# Editing a minibinder against a Legionella DUF4440 protein

The target is the DUF4440 domain-containing protein from Legionella israelensis.

Target sequence: MPIGQEEIIELSHQFHNLVMVKKGNAEQQSEFFLYPEPRIFLLHGEDVSLQKNHEIHQKLIDEIHIPQKSWLITPLCNDPERVRAVGCVYWEGRVRHSKNREKIKCFVGEDWIVQRTSDGQLKFVLYINAYHHFLPDSAKISF

Starting binder sequence: DEIEELLEIAARQIRAFIKVLKNDTDPDLARDAKEILSQIVRKYRRLRKKNKDDDDEAKKLLKEALEYIEKN

Here is the predicted structure of the unmutated complex.
Amino acid sequence: MPIGQEEIIELSHQFHNLVMVKKGNAEQQSEFFLYPEPRIFLLHGEDVSLQKNHEIHQKLIDEIHIPQKSWLITPLCNDPERVRAVGCVYWEGRVRHSKNREKIKCFVGEDWIVQRTSDGQLKFVLYINAYHHFLPDSAKISF
Amino acid sequence: DEIEELLEIAARQIRAFIKVLKNDTDPDLARDAKEILSQIVRKYRRLRKKNKDDDDEAKKLLKEALEYIEKN
């Protein structure tokens, strides 16, 4: 019943696989969100629609996402089914039309609010990418 | 070095949650964001004390964060 680390990691896998591998459109992405027109908060507080997120990921190929194991999960307002989840996802990918197609590699800081709905599914309430830490051997191309 | 990186991360988190509160957001989300922002602000202050940082930009960021935390 309480939201745990394994469920958060599975949510990361499911959502990021949809977005990064299957290139899911805004409607498909929306199934993961509690509110009908959510905003995704990317680097430096830039907020984008699900449609814009789809467009961003259409420009990327060979995307890999590996959620890390040490997620900090904090219940909000004493509700074990509405939590802040703080963790890290290893990401890599290439820009589809870059001349060198060099691989971009980084750890993405994730800071989410997640709620279990009455049907038992987890939904994002808030989705924030708090930071990107690029690896030393990553391409220097900016996102 | 290590403290400077933690300060930068905390400042980015503060800015993100301020932006959430600037939007016309659901009351439950706003309550949660204020609770989280309060926790990050306390952490940020502790890290600044360890670093003995007297940065005017950090003072402005903290002032703005506190205004949103106390906003009804």

All structures and effects here come from comparing computed models, not from measurement.

## The helices against the target's strands

The first variant carries Ile36Asn, in binder helix 2, where isoleucine rests against target Leu76, Arg84 and Ile113. The predicted effect on binding is strongly unfavorable. No reliable bound arrangement emerges, probably because a polar amide suits this largely greasy patch poorly. The starting design remains the parent sequence, which only an improved variant replaces.

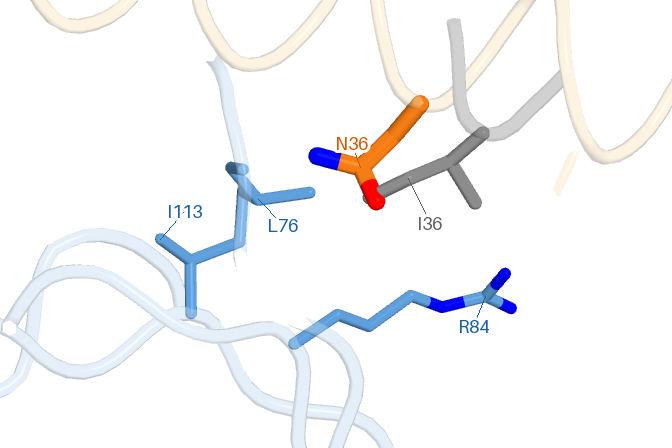
Ile36Asn, with the old side chain gray, the new one orange, and target Leu76, Arg84 and Ile113 blue. The close-ups each come from a single predicted structure, whose polar contacts are dashed; the description keeps to bonds found in a majority of the models.

Ile9Val, Phe17Val and Asn23Phe come together. On binder helix 1, Ile9 touches target Tyr131 and Phe17 meets target Asp111, Leu126 and Ile128; the binder's loop residue Asn23 has no steady partner. The combination is likely a major setback. Its placement becomes uncertain, perhaps because the smaller valines leave gaps.

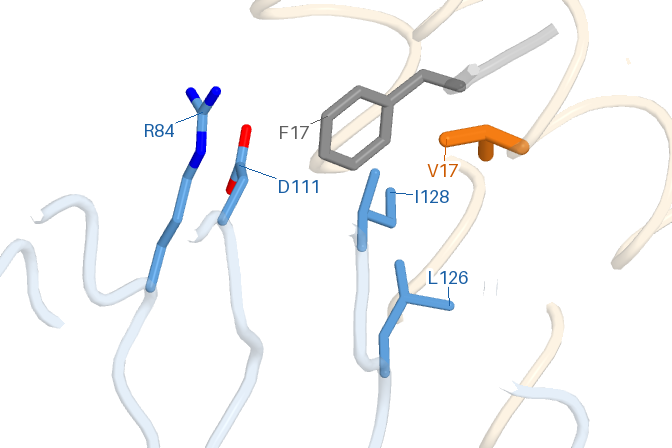
Phe17Val beside target Arg84, Asp111, Leu126 and Ile128.

Next are Gln13Glu, Leu29Arg and Asp32His. Binder Gln13 and Leu29 only graze the target, while Asp32 touches target Leu76 and forms a salt bridge with target Arg82. We'd expect weaker binding than the parent sequence's. The new arginine reaches target Tyr35, Val125 and Leu126, but histidine trades the salt bridge for a hydrogen bond, and glutamate sits near the like charge of target Asp111. Either electrostatic change could contribute.

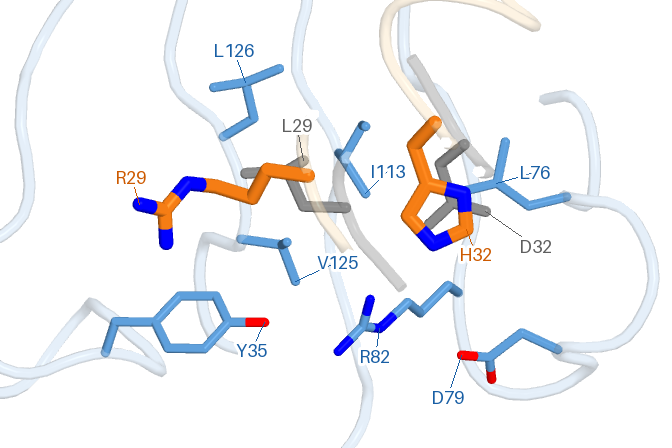
Asp32His and Leu29Arg among target Tyr35, Leu76, Arg82, Val125 and Leu126.

Phe17Tyr adds a hydroxyl to the ring lying against target Asp111, Leu126 and Ile128. This is predicted to make a better binder than the parent sequence. Tyrosine keeps those contacts and hydrogen-bonds to Asp111, which plausibly explains the gain: one side chain now suits both the greasy and the polar parts of the site. The edit is carried forward.

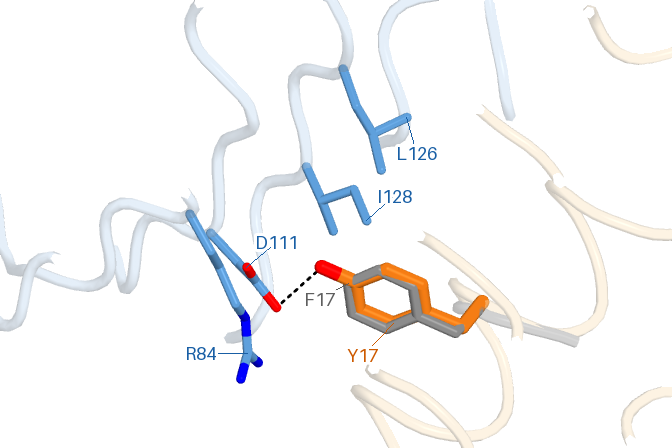
Phe17Tyr beside target Arg84, Asp111, Leu126 and Ile128.

Ile9Gln, Tyr17Asp and Lys19Leu alter that tyrosine, the isoleucine on target Tyr131, and a lysine that touches target Phe41 and pairs with target Asp47. The modelled grip loosens sharply, and the binder has no clear position. Aspartate may repel target Asp111, and leucine cannot form a salt bridge, but their effects are not separated.

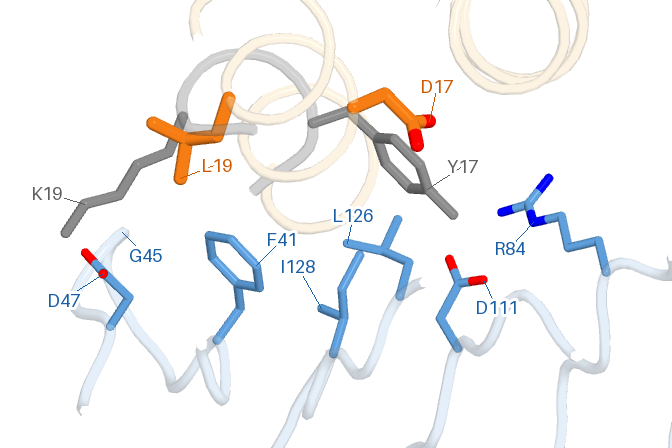
Tyr17Asp and Lys19Leu with target Phe41, Asp47, Asp111, Leu126 and Ile128.

## Helix 1 and its neighboring contacts

Ile9Phe changes the contact with target Tyr131, while Lys50Glu and Asp56Glu change residues with no lasting target contact. The variant gives a predicted affinity gain, and all three edits are kept. Phenylalanine spans target Gly109, Ala130 and Tyr131, and binder Glu8 and Arg12 also settle against that tyrosine. Neither new glutamate engages the target, so the ring's broader coverage is the likeliest cause, though it is not tested alone.

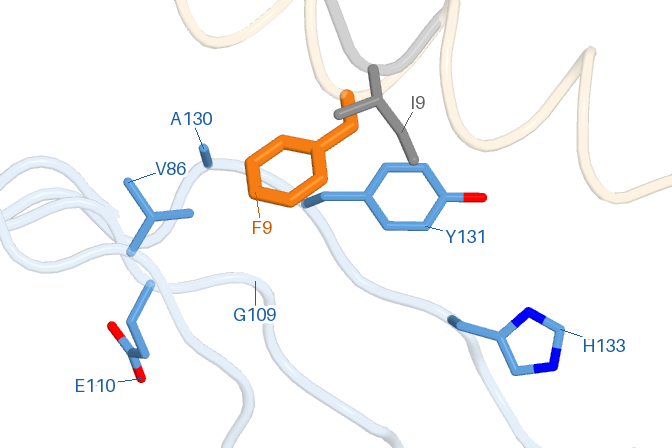
Ile9Phe near target Val86, Gly109, Ala130 and Tyr131.

Phe9Met, Lys19Leu and Ile36Trp replace the new ring, the lysine paired with target Asp47, and the isoleucine on target Leu76, Arg84 and Ile113. The computed effect is very unfavorable, leaving no trustworthy complex to inspect. Tryptophan may be too bulky, although the lost ring or salt bridge could matter as much.

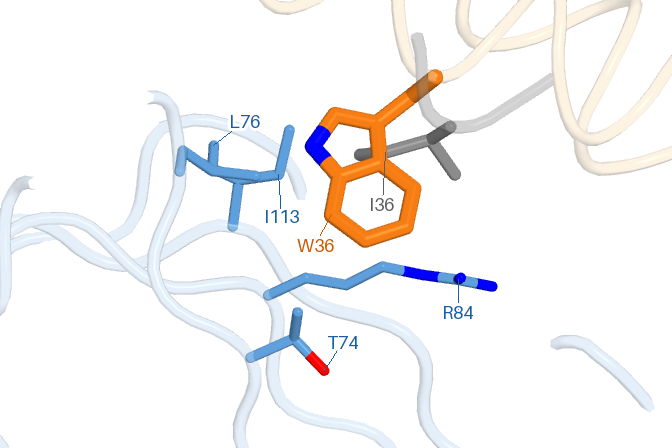
Ile36Trp beside target Thr74, Leu76, Arg84 and Ile113.

Tyr17Arg puts a positive charge in place of the ring that hydrogen-bonds to target Asp111. The prediction is a large setback, with no dependable placement. An opposite charge apparently cannot substitute for an aromatic surface against target Leu126 and Ile128.

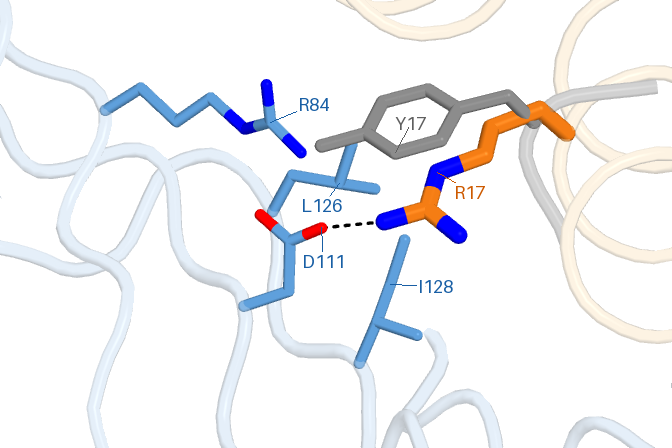
Tyr17Arg with target Arg84, Asp111, Leu126 and Ile128.

Phe9Leu, Ala16Pro and Ile40Asp change the ring by target Gly109, an alanine on target Ile128 and an isoleucine on target Arg84. Binding is expected to be weaker than the parent sequence's. Aspartate gains a salt bridge to Arg84 and proline adds target Phe41, but leucine holds only target Tyr131. Reduced coverage, or proline's tendency to disturb helices, may outweigh the additions.

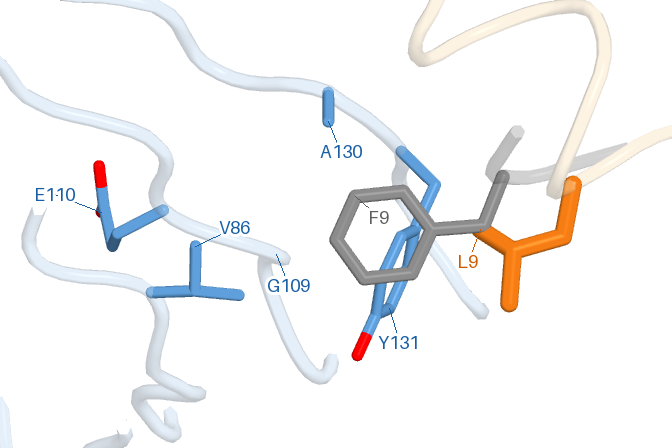
Phe9Leu near target Val86, Gly109, Ala130 and Tyr131.

Phe9Leu returns with Val20Trp and Gln39Met. Binder Val20 nestles against target Phe41 and Leu126, while binder Gln39 skims target Arg84. This is predicted to be a far poorer binder, with no convincing bound position. Since the previous variant docks with the same leucine, crowding by tryptophan is a reasonable suspect.

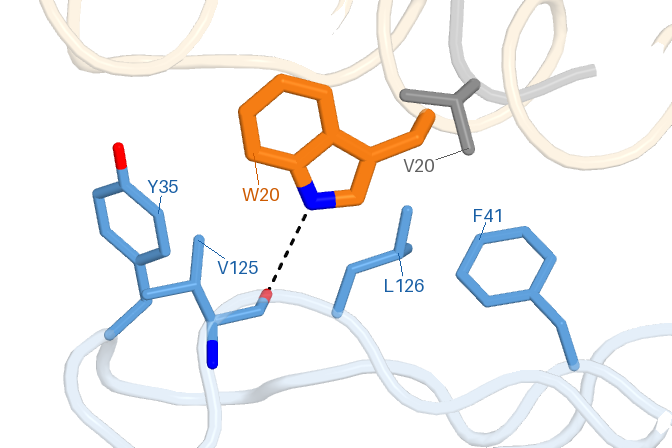
Val20Trp among target Tyr35, Phe41, Val125 and Leu126.

Ala16Val and Tyr17Trp enlarge neighbors that both lie on target Ile128. The predicted grip loosens greatly. Both keep that contact, and tryptophan reaches target Ile113, but the hydrogen bond to target Asp111 disappears. Binder Glu5, Glu8 and Phe9 also lose contacts, suggesting that the added bulk shifts the helix.

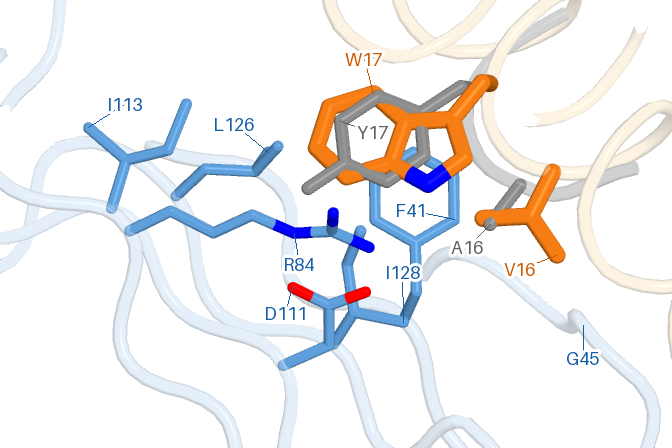
Tyr17Trp and Ala16Val with target Phe41, Asp111, Ile113, Leu126 and Ile128.

## Around target His44, Ala130 and Tyr131

Arg12Asn and Gln13Arg replace an arginine lying on target Ala130 and Tyr131 and a glutamine hydrogen-bonded to target Asp111. Predicted affinity is about level, so the parent sequence stays. Asparagine hydrogen-bonds to target His44 and the Ala130 backbone, and the new arginine forms a salt bridge with Asp111. Its closeness to positive target Arg84, along with lost helix 2 contacts, may cancel those gains.

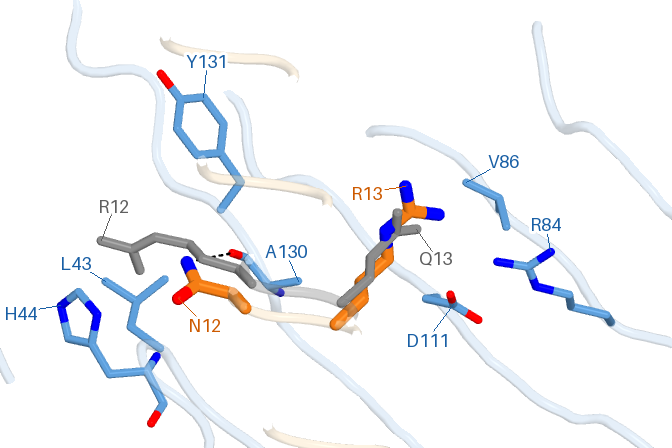
Arg12Asn and Gln13Arg with target His44, Arg84, Asp111, Ala130 and Tyr131.

Glu5His and Phe9Ile both alter contacts with target Tyr131; the glutamate also hydrogen-bonds to target His133. Their modelled effect is unfavorable. Histidine finds no steady partner, and isoleucine keeps Tyr131 without reaching target Gly109 or Ala130, so this end of the helix seems less well anchored.

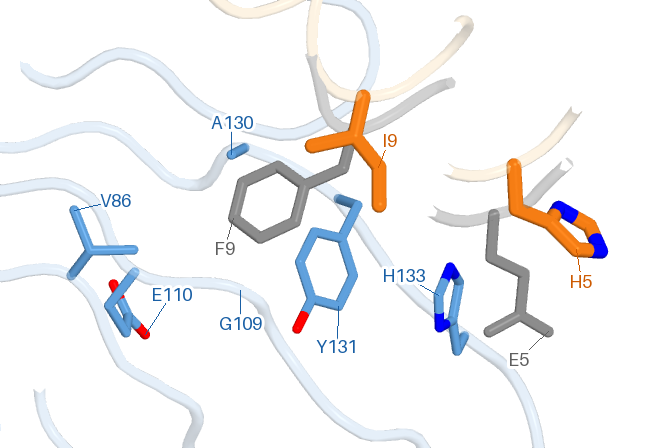
Phe9Ile and Glu5His near target Gly109, Ala130, Tyr131 and His133.

Arg12Gly removes the side chain on target Ala130 and Tyr131, while Asp28Gln changes one that brushes target Arg82. The pair is likely an improvement, and both edits are carried forward. Neither new residue makes more than glancing contact. Binder Arg15 gains target His44, but other contacts fade, so the interface does not explain the result.

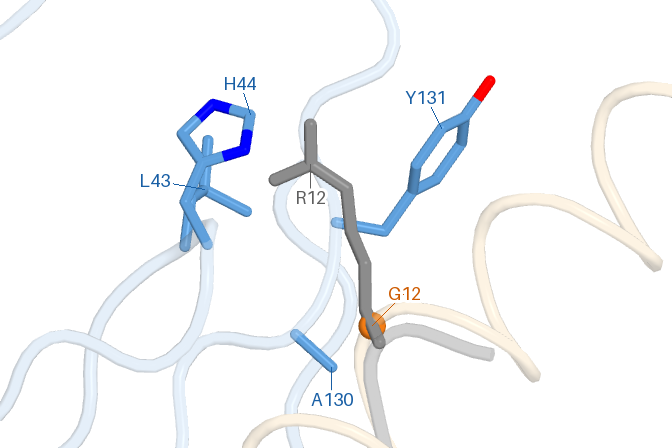
Arg12Gly beside target Leu43, His44, Ala130 and Tyr131.

## Charged contacts, helix faces and the connecting loop

Asp32Glu lengthens the acid that touches target Leu76 and pairs with target Arg82. We'd expect binding on par with the parent sequence's, and the edit is not kept. Both interactions survive, with some added packing against Arg82, suggesting that either acid serves here.

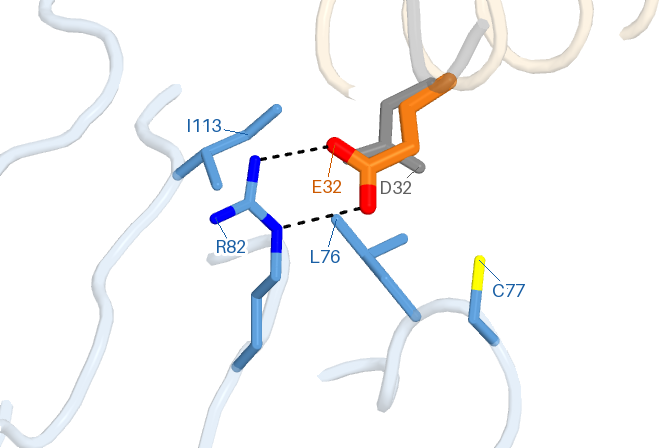
Asp32Glu with target Leu76, Cys77, Arg82 and Ile113.

Arg15Ala trims the side chain resting on target His44. The variant is predicted to bind about as well as the parent sequence, which is retained. Alanine scarcely reaches target His44 and Gly45, so the arginine's contact probably contributes little.

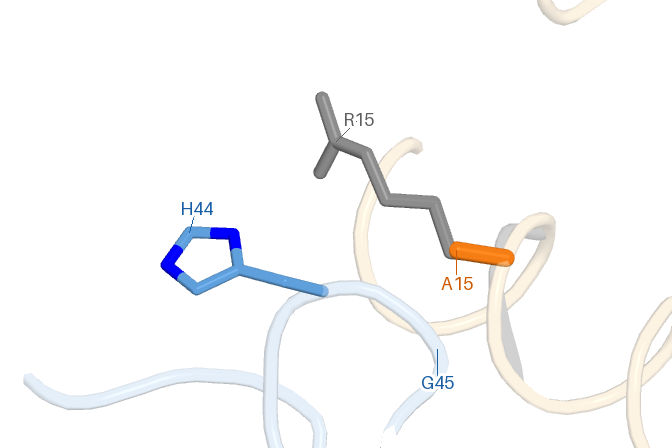
Arg15Ala beside target His44 and Gly45.

Phe9Met and Tyr17Leu remove two rings, the first now covering target Val86, Gly109, Ala130 and Tyr131, the second target Asp111, Leu126 and Ile128. The computed grip loosens. Of these partners, methionine retains only Tyr131 and leucine only Ile128. Hydrophobic character alone seems insufficient, though the loss cannot be divided between the edits.

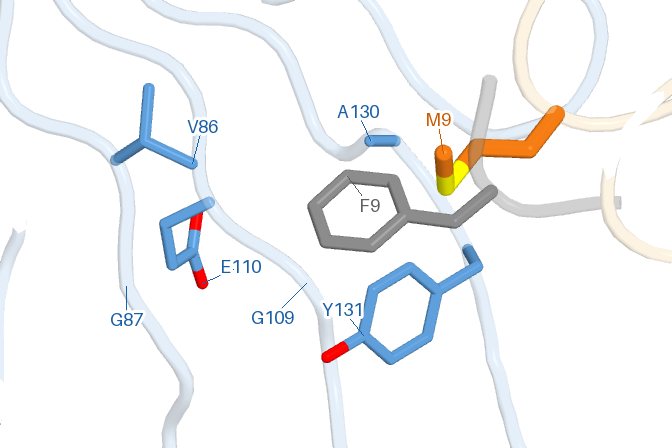
Phe9Met near target Val86, Gly109, Ala130 and Tyr131.

Glu8Asp, Asn23Leu and Gln28Leu change a glutamate on target Tyr131 and two residues at the fringe of the interface. The result is predicted affinity parity, and none is adopted. Aspartate keeps Tyr131, while the leucines meet target Phe41 and Arg82 respectively, perhaps too peripherally to help.

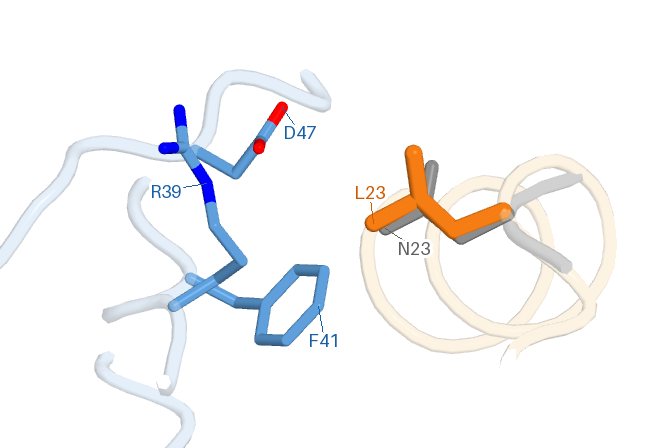
Asn23Leu with target Arg39, Phe41 and Asp47.

Gln13Leu, Asp26Glu and Leu29Lys replace the glutamine bonded to target Asp111, a loop aspartate on target Tyr35, and a leucine on target Val125 and Leu126. The predicted effect is unfavorable. Glutamate keeps Tyr35, lysine trades Leu126 for Tyr35, and the new leucine touches target Asp111 and Ala130 without a hydrogen bond. Binder Phe9 gains contacts while binder Glu5 loses its own. The missing hydrogen bonds may account for some of the decline.

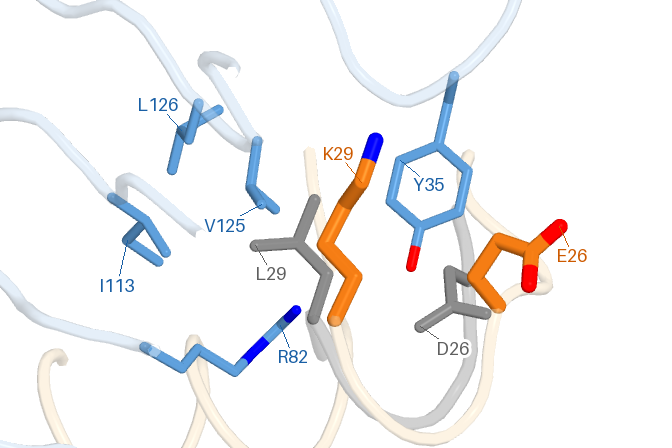
Leu29Lys and Asp26Glu among target Tyr35, Arg82, Ile113, Val125 and Leu126.

## The whole interface

The best design overall is the Arg12Gly and Asp28Gln variant, which also inherits Phe17Tyr, Ile9Phe, Lys50Glu and Asp56Glu. It is predicted to bind far better than the start, through a confidently modelled interface.

Final binder sequence: DEIEELLEFAAGQIRAYIKVLKNDTDPQLARDAKEILSQIVRKYRRLRKENKDDDEEAKKLLKEALEYIEKN

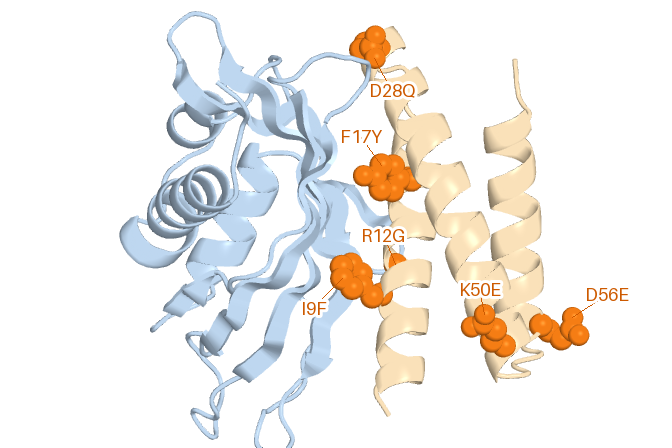
The final complex, with the target pale blue, the binder pale orange, and side chains that differ from the start as orange spheres.

The predictions favor two aromatic anchors on binder helix 1. Tyrosine at 17 has the clearest support, lying on target Leu126 and Ile128 while hydrogen-bonding to target Asp111. Phenylalanine at 9 covers the patch around target Gly109 and Tyr131 more fully than isoleucine, leucine or methionine, though it is only ever changed alongside other residues.

Around these anchors, the favored designs keep compact nonpolar side chains at binder Ala16, Val20, Leu29 and Ile36. Binder Lys19 and an acid at 32 complement target Asp47 and Arg82, while binder Glu5 and Gln13 hydrogen-bond to target His133 and Asp111. Binder positions 8, 12, 15, 23 and 28 appear more tolerant.

The predictions argue most directly against asparagine at binder position 36 and arginine at 17. Combined edits also caution against tryptophan at 17, 20 or 36, proline within helix 1, and placing like charges together. Extra contacts alone do not ensure better predicted binding, especially when they come at an anchor's expense.